The target was a cupin.

Target sequence: MEELEFSERIEKPWGHELIWAKSCSGDGYVGKILFIKAGHRLSFQYHEEKEETILVKSGTLYLETEGFVDKPEKRKVIKLEPGKTFYIAPFYTHRFMAEENDVELIEVSTTQLEDVVRLEDDYGR

Starting minibinder sequence: NRQAFARELRKRAYRLMREAIQATRARRFDEAEYLLREARELVEVYAENVSDPFGRHKVEAARLIARVFEEANREKRAEWERRQ

Predicted starting complex, target first:
Amino acid sequence: MEELEFSERIEKPWGHELIWAKSCSGDGYVGKILFIKAGHRLSFQYHEEKEETILVKSGTLYLETEGFVDKPEKRKVIKLEPGKTFYIAPFYTHRFMAEENDVELIEVSTTQLEDVVRLEDDYGR
Amino acid sequence: NRQAFARELRKRAYRLMREAIQATRARRFDEAEYLLREARELVEVYAENVSDPFGRHKVEAARLIARVFEEANREKRAEWERRQ
Repeated sequence: MEELEFSERIEKPWGHELIWAKSCSGDGYVGKILFIKAGHRLSFQYHEEKEETILVKSGTLYLETEGFVDKPEKRKVIKLEPGKTFYIAPFYTHRFMAEENDVELIEVSTTQLEDVVRLEDDYGR
Repeated sequence: NRQAFARELRKRAYRLMREAIQATRARRFDEAEYLLREARELVEVYAENVSDPFGRHKVEAARLIARVFEEANREKRAEWERRQ
């Protein structure tokens, strides 16, 4: 067993991601940290195959959702304090938002990193 | 093994659900209904084979998604049929 030399850092308009674990063995998995700058938010989006669980490491996360795509519920915001977790299934709409404080999330997911359907995007992507 | 089998069942169920929503959007309502019935059956077999500590909430999520998509398909079919 050995210390790994690097983790992958990916810059985003709302902050950055740090991929600290990635394995293609078996079904595979990805572990990453999302750092969301205060006052910023991600796309409102869903995945068609990727599923993930997040853990709020620091800050207060605001998670916006309408439930599942094509049968939306009234849009709501769920407040998640440090230590809270949330499972995001395929087709579940979600947006991660930071308000007064930077937010750090730990995410474990399946390996479909490019599987994103963006419904709303502040940054014109 | 049992864990690999369960994971494959879940993956197949979600593939069927993705195909079903595409069928609903294309107004292939009978196809969507069939695909969702098949997905539901796979979800129940998956449920019988879950041994992962996090597997229970995944079963409940899959059941909910299938039900939600069935409702969406029925609603879109009814809307389309009223316009014929």

The structures and binding effects described here are model predictions, and experiments might show something different.

The first candidate carried V68D in helix 3 of the binder, where Val68 had rested against the target's Phe68 and Lys71. It ranked far higher than the starting design and became the template. The aspartate stayed against Lys71 and left Phe68, while the binder's Arg10 gained a hydrogen bond to target Tyr87 and its Arg18 a salt bridge to target Glu49. A negative charge probably suited the neighboring lysine better than a hydrocarbon did, even with the target's Glu73 close by.

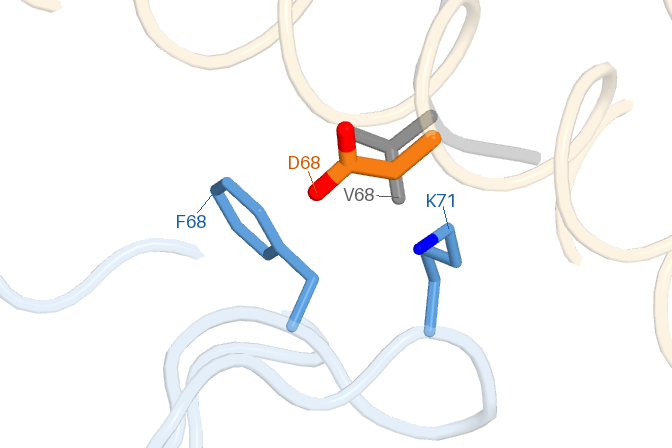
V68D beside target Phe68 and Lys71, with the old side chain in gray, the new one in orange and target residues in blue. Each close-up shows one of several predicted models, with close polar atoms joined by dashes; the description keeps to bonds found in a majority of the models.

R18V replaced a helix 1 arginine that lay against the target's Glu48 and Phe91 and formed a salt bridge with its Glu49. The calculation strongly disfavored this mutation. The binder could no longer be placed reliably on the target, so no new contacts could be assigned. A short, branched valine presumably had neither the reach nor the charge to engage the glutamates.

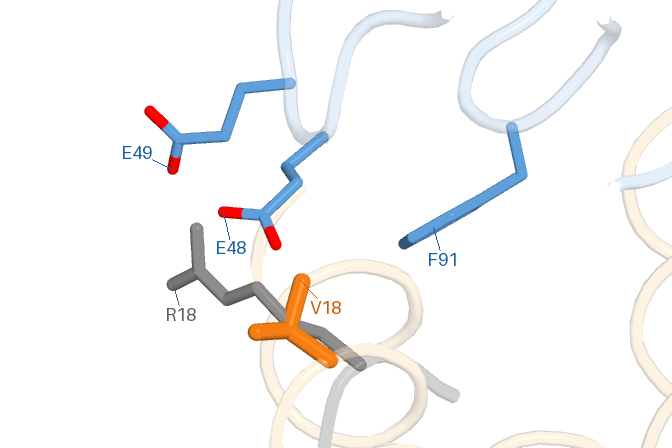
R18V with target residues Glu48, Glu49 and Phe91.

Nearer the start of helix 1, R7N changed an arginine that had paired with target Asp27. This was predicted to be roughly neutral, and the template was kept. Asparagine made a hydrogen bond to Asp27 in place of the salt bridge, and binder Arg10 lost its bond to target Tyr87. A neutral polar side chain apparently served about as well as a charged one here.

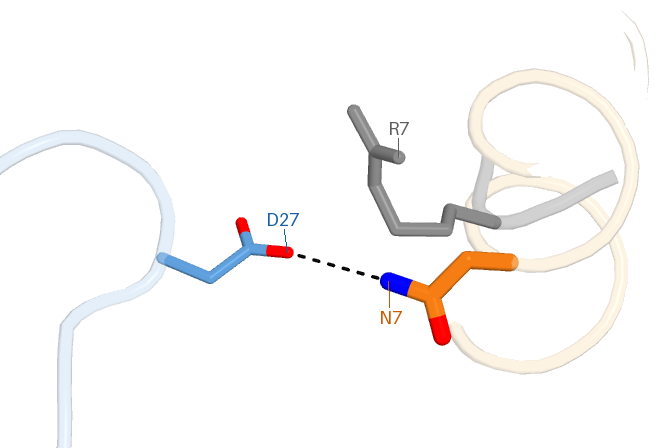
R7N next to the target's Asp27.

D68G removed the binder side chain that sat against target Lys71. The candidate ranked lower than the template. Glycine only grazed the lysine, and although binder Ala61 moved against target Tyr87, the salt bridge from binder Arg18 to target Glu49 disappeared, as did the contact of binder Leu64 with target Phe68. Losing the charge near Lys71 was a likely cost, and glycine also tends to destabilize helices.

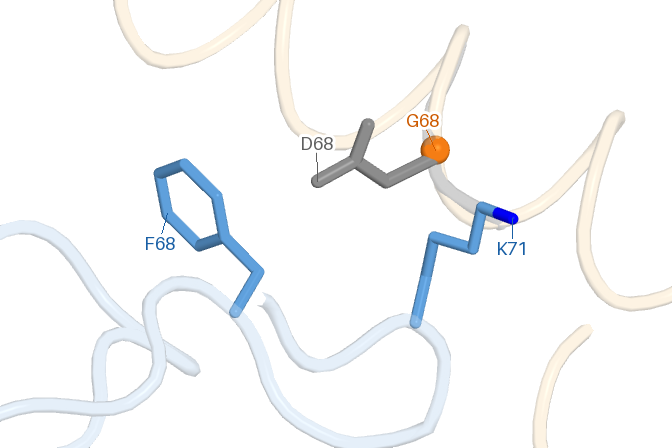
D68G shown with Phe68 and Lys71 of the target.

In helix 1, Y14R exchanged a tyrosine that lay on the target's Pro90 for arginine. The mutation was predicted to impair binding severely. Arg14 still touched Pro90 and added a salt bridge to target Glu51, while binder Arg10 lost its hydrogen bond to target Tyr87. Aromatic rings fit well against proline, and the new ion pair seemed a poor substitute, perhaps because Arg10 already supplied Glu51 with a partner.

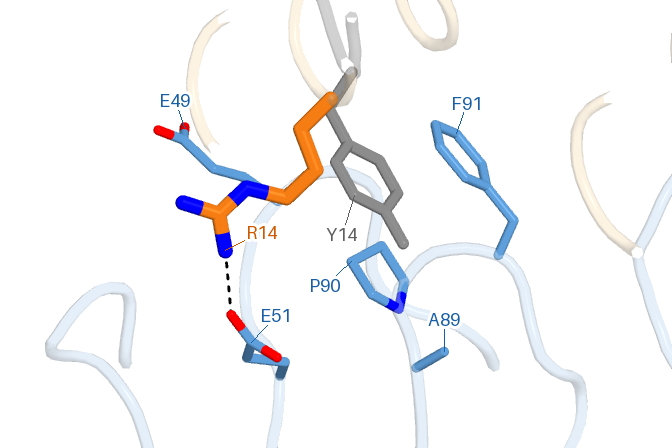
Y14R among target residues Glu49, Glu51, Ala89, Pro90 and Phe91.

D68I put isoleucine in place of the binder aspartate beside target Lys71. It ranked far worse than the template. Like the original valine, isoleucine contacted both Phe68 and Lys71 of the target. Some packing was gained elsewhere, but the binder's Arg10, Arg18 and Arg25 lost their polar links to target Tyr87, Glu49 and Tyr46, respectively. With valine and isoleucine both well behind aspartate, a branched hydrophobic residue appeared ill suited to this position.

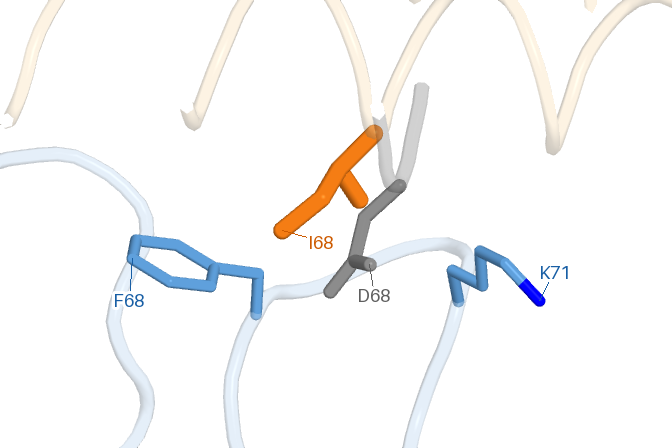
D68I and the target's Phe68 and Lys71.

With R18F, an aromatic ring replaced the binder arginine that engaged target Glu48, Glu49 and Phe91. The change was predicted to be highly deleterious. No dependable bound arrangement emerged, leaving no contacts to interpret. Any stacking that phenylalanine might offer Phe91 was probably too little to make up for an uncharged, nonpolar group beside an acidic loop.

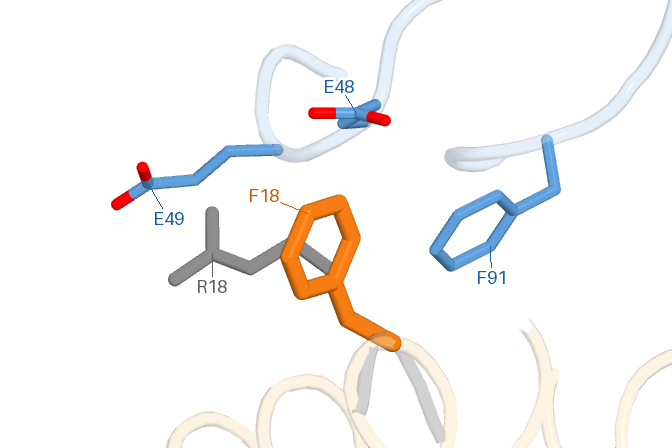
R18F laid onto the template's pose, with target Glu48, Glu49 and Phe91.

Y14Q substituted glutamine for the binder tyrosine that covered target Pro90. This candidate ranked lower. The glutamine made only glancing contact with the target's Glu49, Glu51 and Pro90, suggesting that a slim, flexible side chain could not supply the ring's broad surface. Arginine had fared worse while keeping the proline contact, so the kind of group presented there seemed to matter more than contact alone.

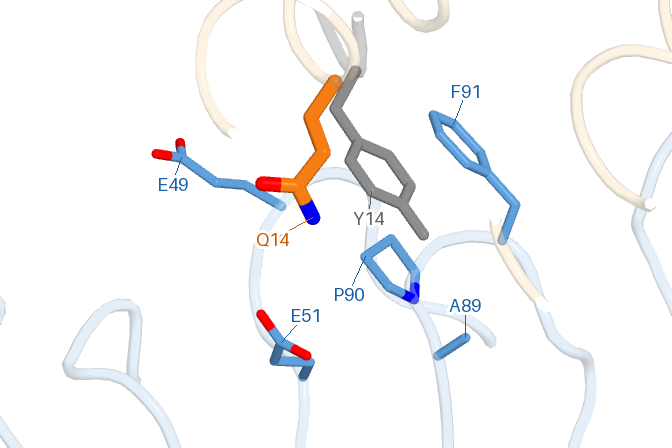
Y14Q with Glu49, Glu51, Ala89, Pro90 and Phe91 of the target.

R10L altered the helix 1 arginine that made a salt bridge to target Glu51 and a hydrogen bond to target Tyr87. It was disfavored by the calculation. Leucine found no lasting partner on the target. Although it generally sits well in a helix, its side chain can neither pair with a carboxylate nor donate a hydrogen bond, which probably accounted for the drop.

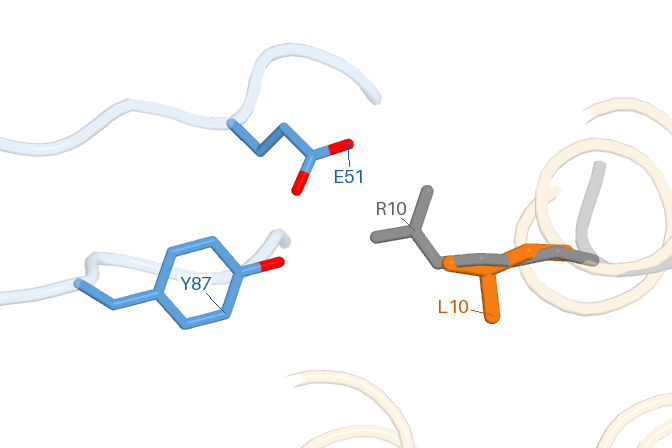
R10L near target Glu51 and Tyr87.

Q22N shortened a helix 1 glutamine that had no persistent contact with the target. The candidate ranked about level with the template and was not carried forward. Asparagine likewise stayed out of the interface, consistent with a position where one amide could stand in for another.

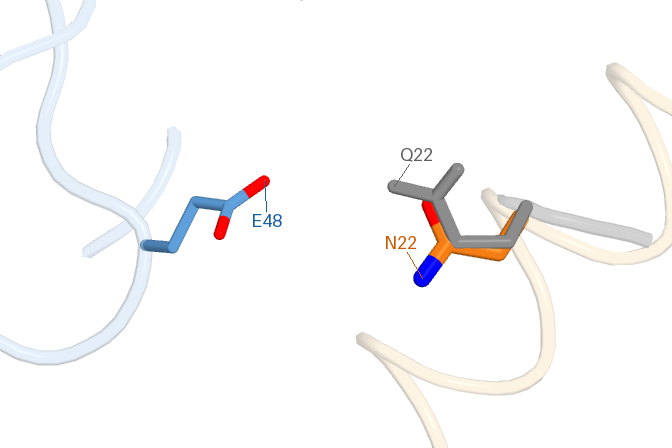
Q22N shown with the target's Glu48.

In helix 3, F69W enlarged the binder's Phe69, which had nestled against the target's Val69 and Phe91. A large loss of binding was predicted. The tryptophan lay against target Asp70 instead, binder Ile21 shifted from Asp70 to Phe91, and binder Arg25 lost its hydrogen bond to target Tyr46. The indole was probably too big for the space the phenyl ring had filled, and so disturbed its neighbors.

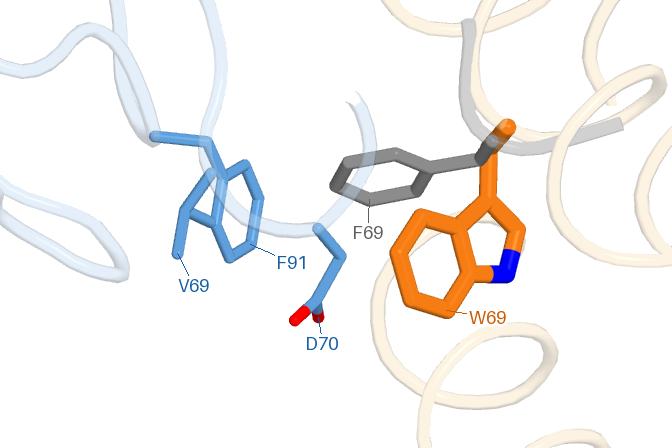
F69W with target residues Val69, Asp70 and Phe91.

R25Y replaced the helix 1 arginine that hydrogen-bonded to target Tyr46 and formed a salt bridge with target Asp70. It ranked far lower than the template. The modelled complex was too uncertain to show where the tyrosine went. Tyrosine can make hydrogen bonds, but its rigid, neutral ring presumably could not serve both partners as the long, charged arginine had.

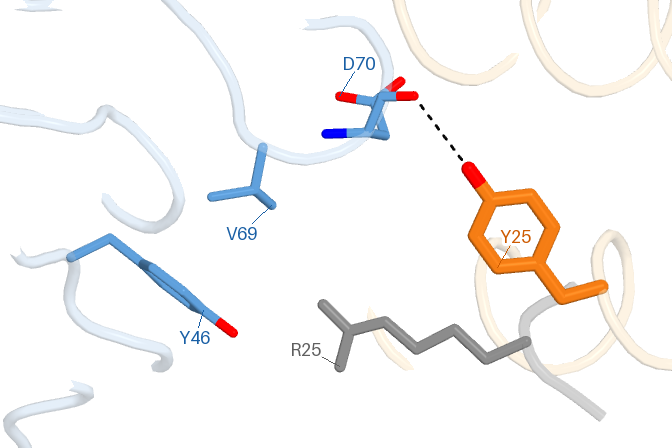
R25Y alongside the target's Tyr46, Val69 and Asp70.

R18N placed a small amide where the binder's arginine had met target Glu48, Glu49 and Phe91. The mutation was predicted to be deleterious. Asparagine held on to Phe91 but no longer engaged the glutamates, and binder Arg10 lost its hydrogen bond to target Tyr87. The penalty was milder than with valine or phenylalanine, suggesting that a polar residue was better tolerated here, though length and positive charge were still preferred.

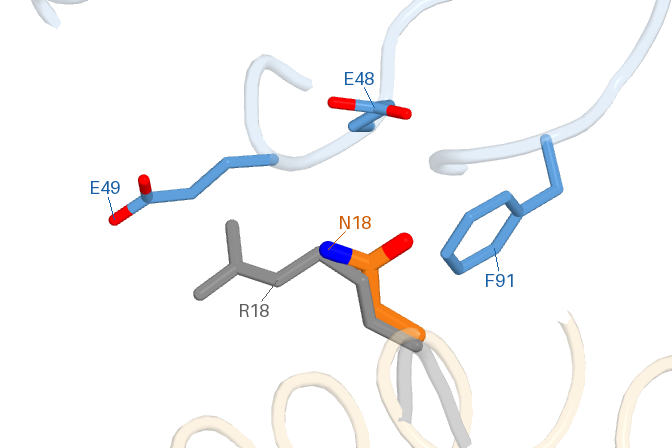
R18N beside Glu48, Glu49 and Phe91 of the target.

A61V added bulk to a helix 3 alanine that only brushed the target's Phe68, Tyr87 and Ala89. This candidate ranked higher and became the template, which now carried V68D+A61V. The valine settled against Tyr87, with no contacts gained or lost elsewhere. Its extra methyl groups probably filled a small gap beside the aromatic ring without displacing anything.

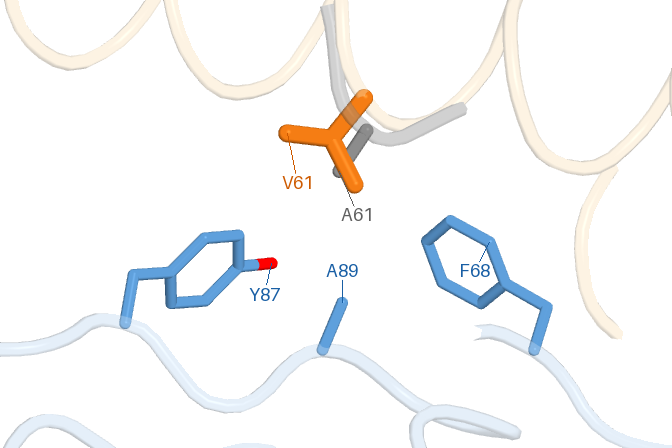
A61V among target Phe68, Tyr87 and Ala89.

V61L lengthened that same binder side chain, now in contact with target Tyr87. The calculation strongly disfavored it relative to the new template. Leucine also lay against Tyr87, so the contacts did not explain the result. One possibility was a narrow size limit, with alanine leaving room unused and leucine needing more than was available.

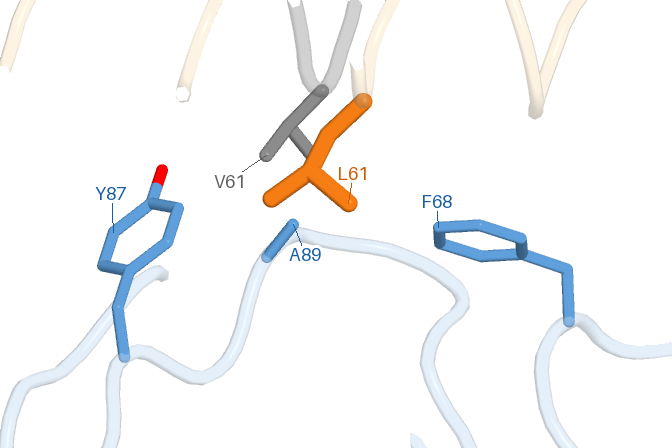
V61L with the target's Phe68, Tyr87 and Ala89.

One turn earlier in helix 3, H57M changed a histidine that also leaned on target Tyr87. The candidate ranked much worse. Methionine kept that contact, but binder Val61 came away from the tyrosine, and the binder's Arg10 and Arg25 lost their hydrogen bonds to target Tyr87 and Tyr46, respectively. The flat imidazole may have helped to seat the binder in a way that a flexible chain could not.

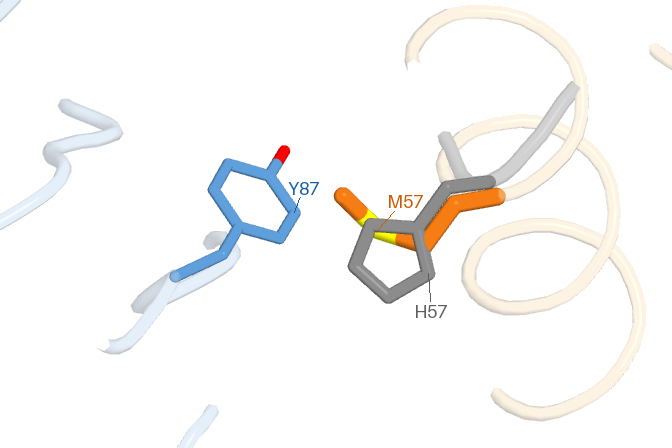
H57M next to target Tyr87.

R25Q put a neutral amide in place of the binder arginine that linked target Tyr46 and Asp70. This was predicted to impair binding greatly. Glutamine made no stable contact with the target. The binder's Phe69 and Ala72 moved against Asp70, while its Arg18 lost the salt bridge to target Glu49 and its Ile65 left target Phe91. Polarity alone seemed insufficient without arginine's reach and charge.

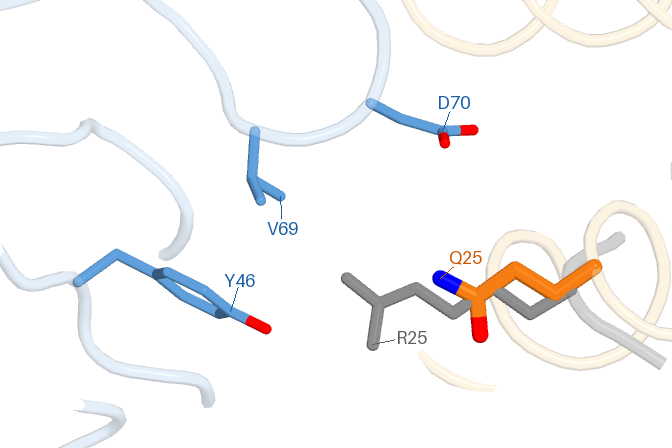
R25Q with target residues Tyr46, Val69 and Asp70.

R25E reversed the charge of the same binder arginine, the partner of target Tyr46 and Asp70. It ranked far lower than the template. The glutamate sat close to Asp70, where the like charges would be expected to repel, and a new salt bridge from binder Arg18 to target Glu48 did not compensate. Because the neutral replacements had also fallen far behind, the loss of arginine's own interactions was probably the main cause.

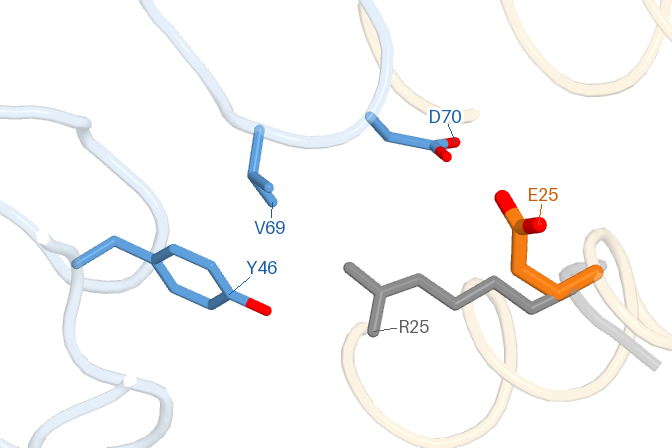
R25E shown with Tyr46, Val69 and Asp70 of the target.

The best design overall was V68D+A61V, which ranked far higher than the starting design and had a confidently predicted interface.

Final sequence: NRQAFARELRKRAYRLMREAIQATRARRFDEAEYLLREARELVEVYAENVSDPFGRHKVEVARLIARDFEEANREKRAEWERRQ

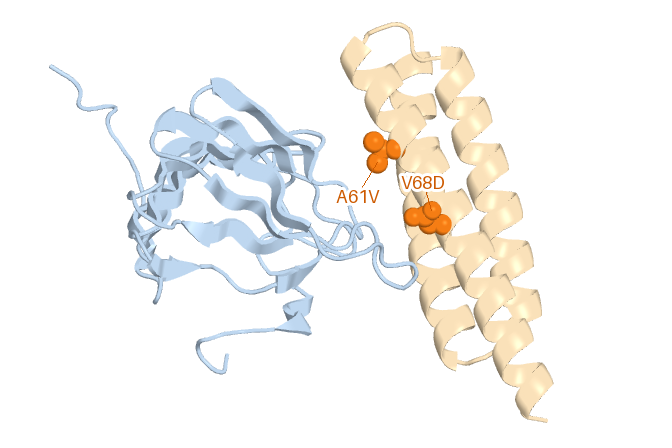
The whole final complex, with the target in pale blue, the binder in pale orange and the side chains that differ from the start as orange spheres.

Against this target, the predictions favored a binder that met the acidic loops with long, positively charged side chains from helix 1. Binder Arg25, reaching target Asp70 and Tyr46, and binder Arg18, reaching target Glu48, Glu49 and Phe91, outranked every replacement tried. Binder Arg10 was preferred over leucine opposite target Glu51 and Tyr87, and binder position 14 did best with a tyrosine ring on target Pro90. Binder positions 7 and 22 accepted asparagine with little predicted effect.

On helix 3, the predictions favored closely fitted side chains: histidine at 57 and valine at 61 against target Tyr87, phenylalanine at 69 against target Phe91, and aspartate at 68 beside target Lys71. The binder's Ile21, Lys58, Ile65 and Glu75 were among the other residues in the modelled interface, but were not varied. The calculations argued against removing or reversing the positive charges at binder positions 10, 18 and 25, trading the rings at 14 and 57 for flexible chains, enlarging Val61 to leucine or Phe69 to tryptophan, and placing glycine or a branched hydrophobic residue at 68.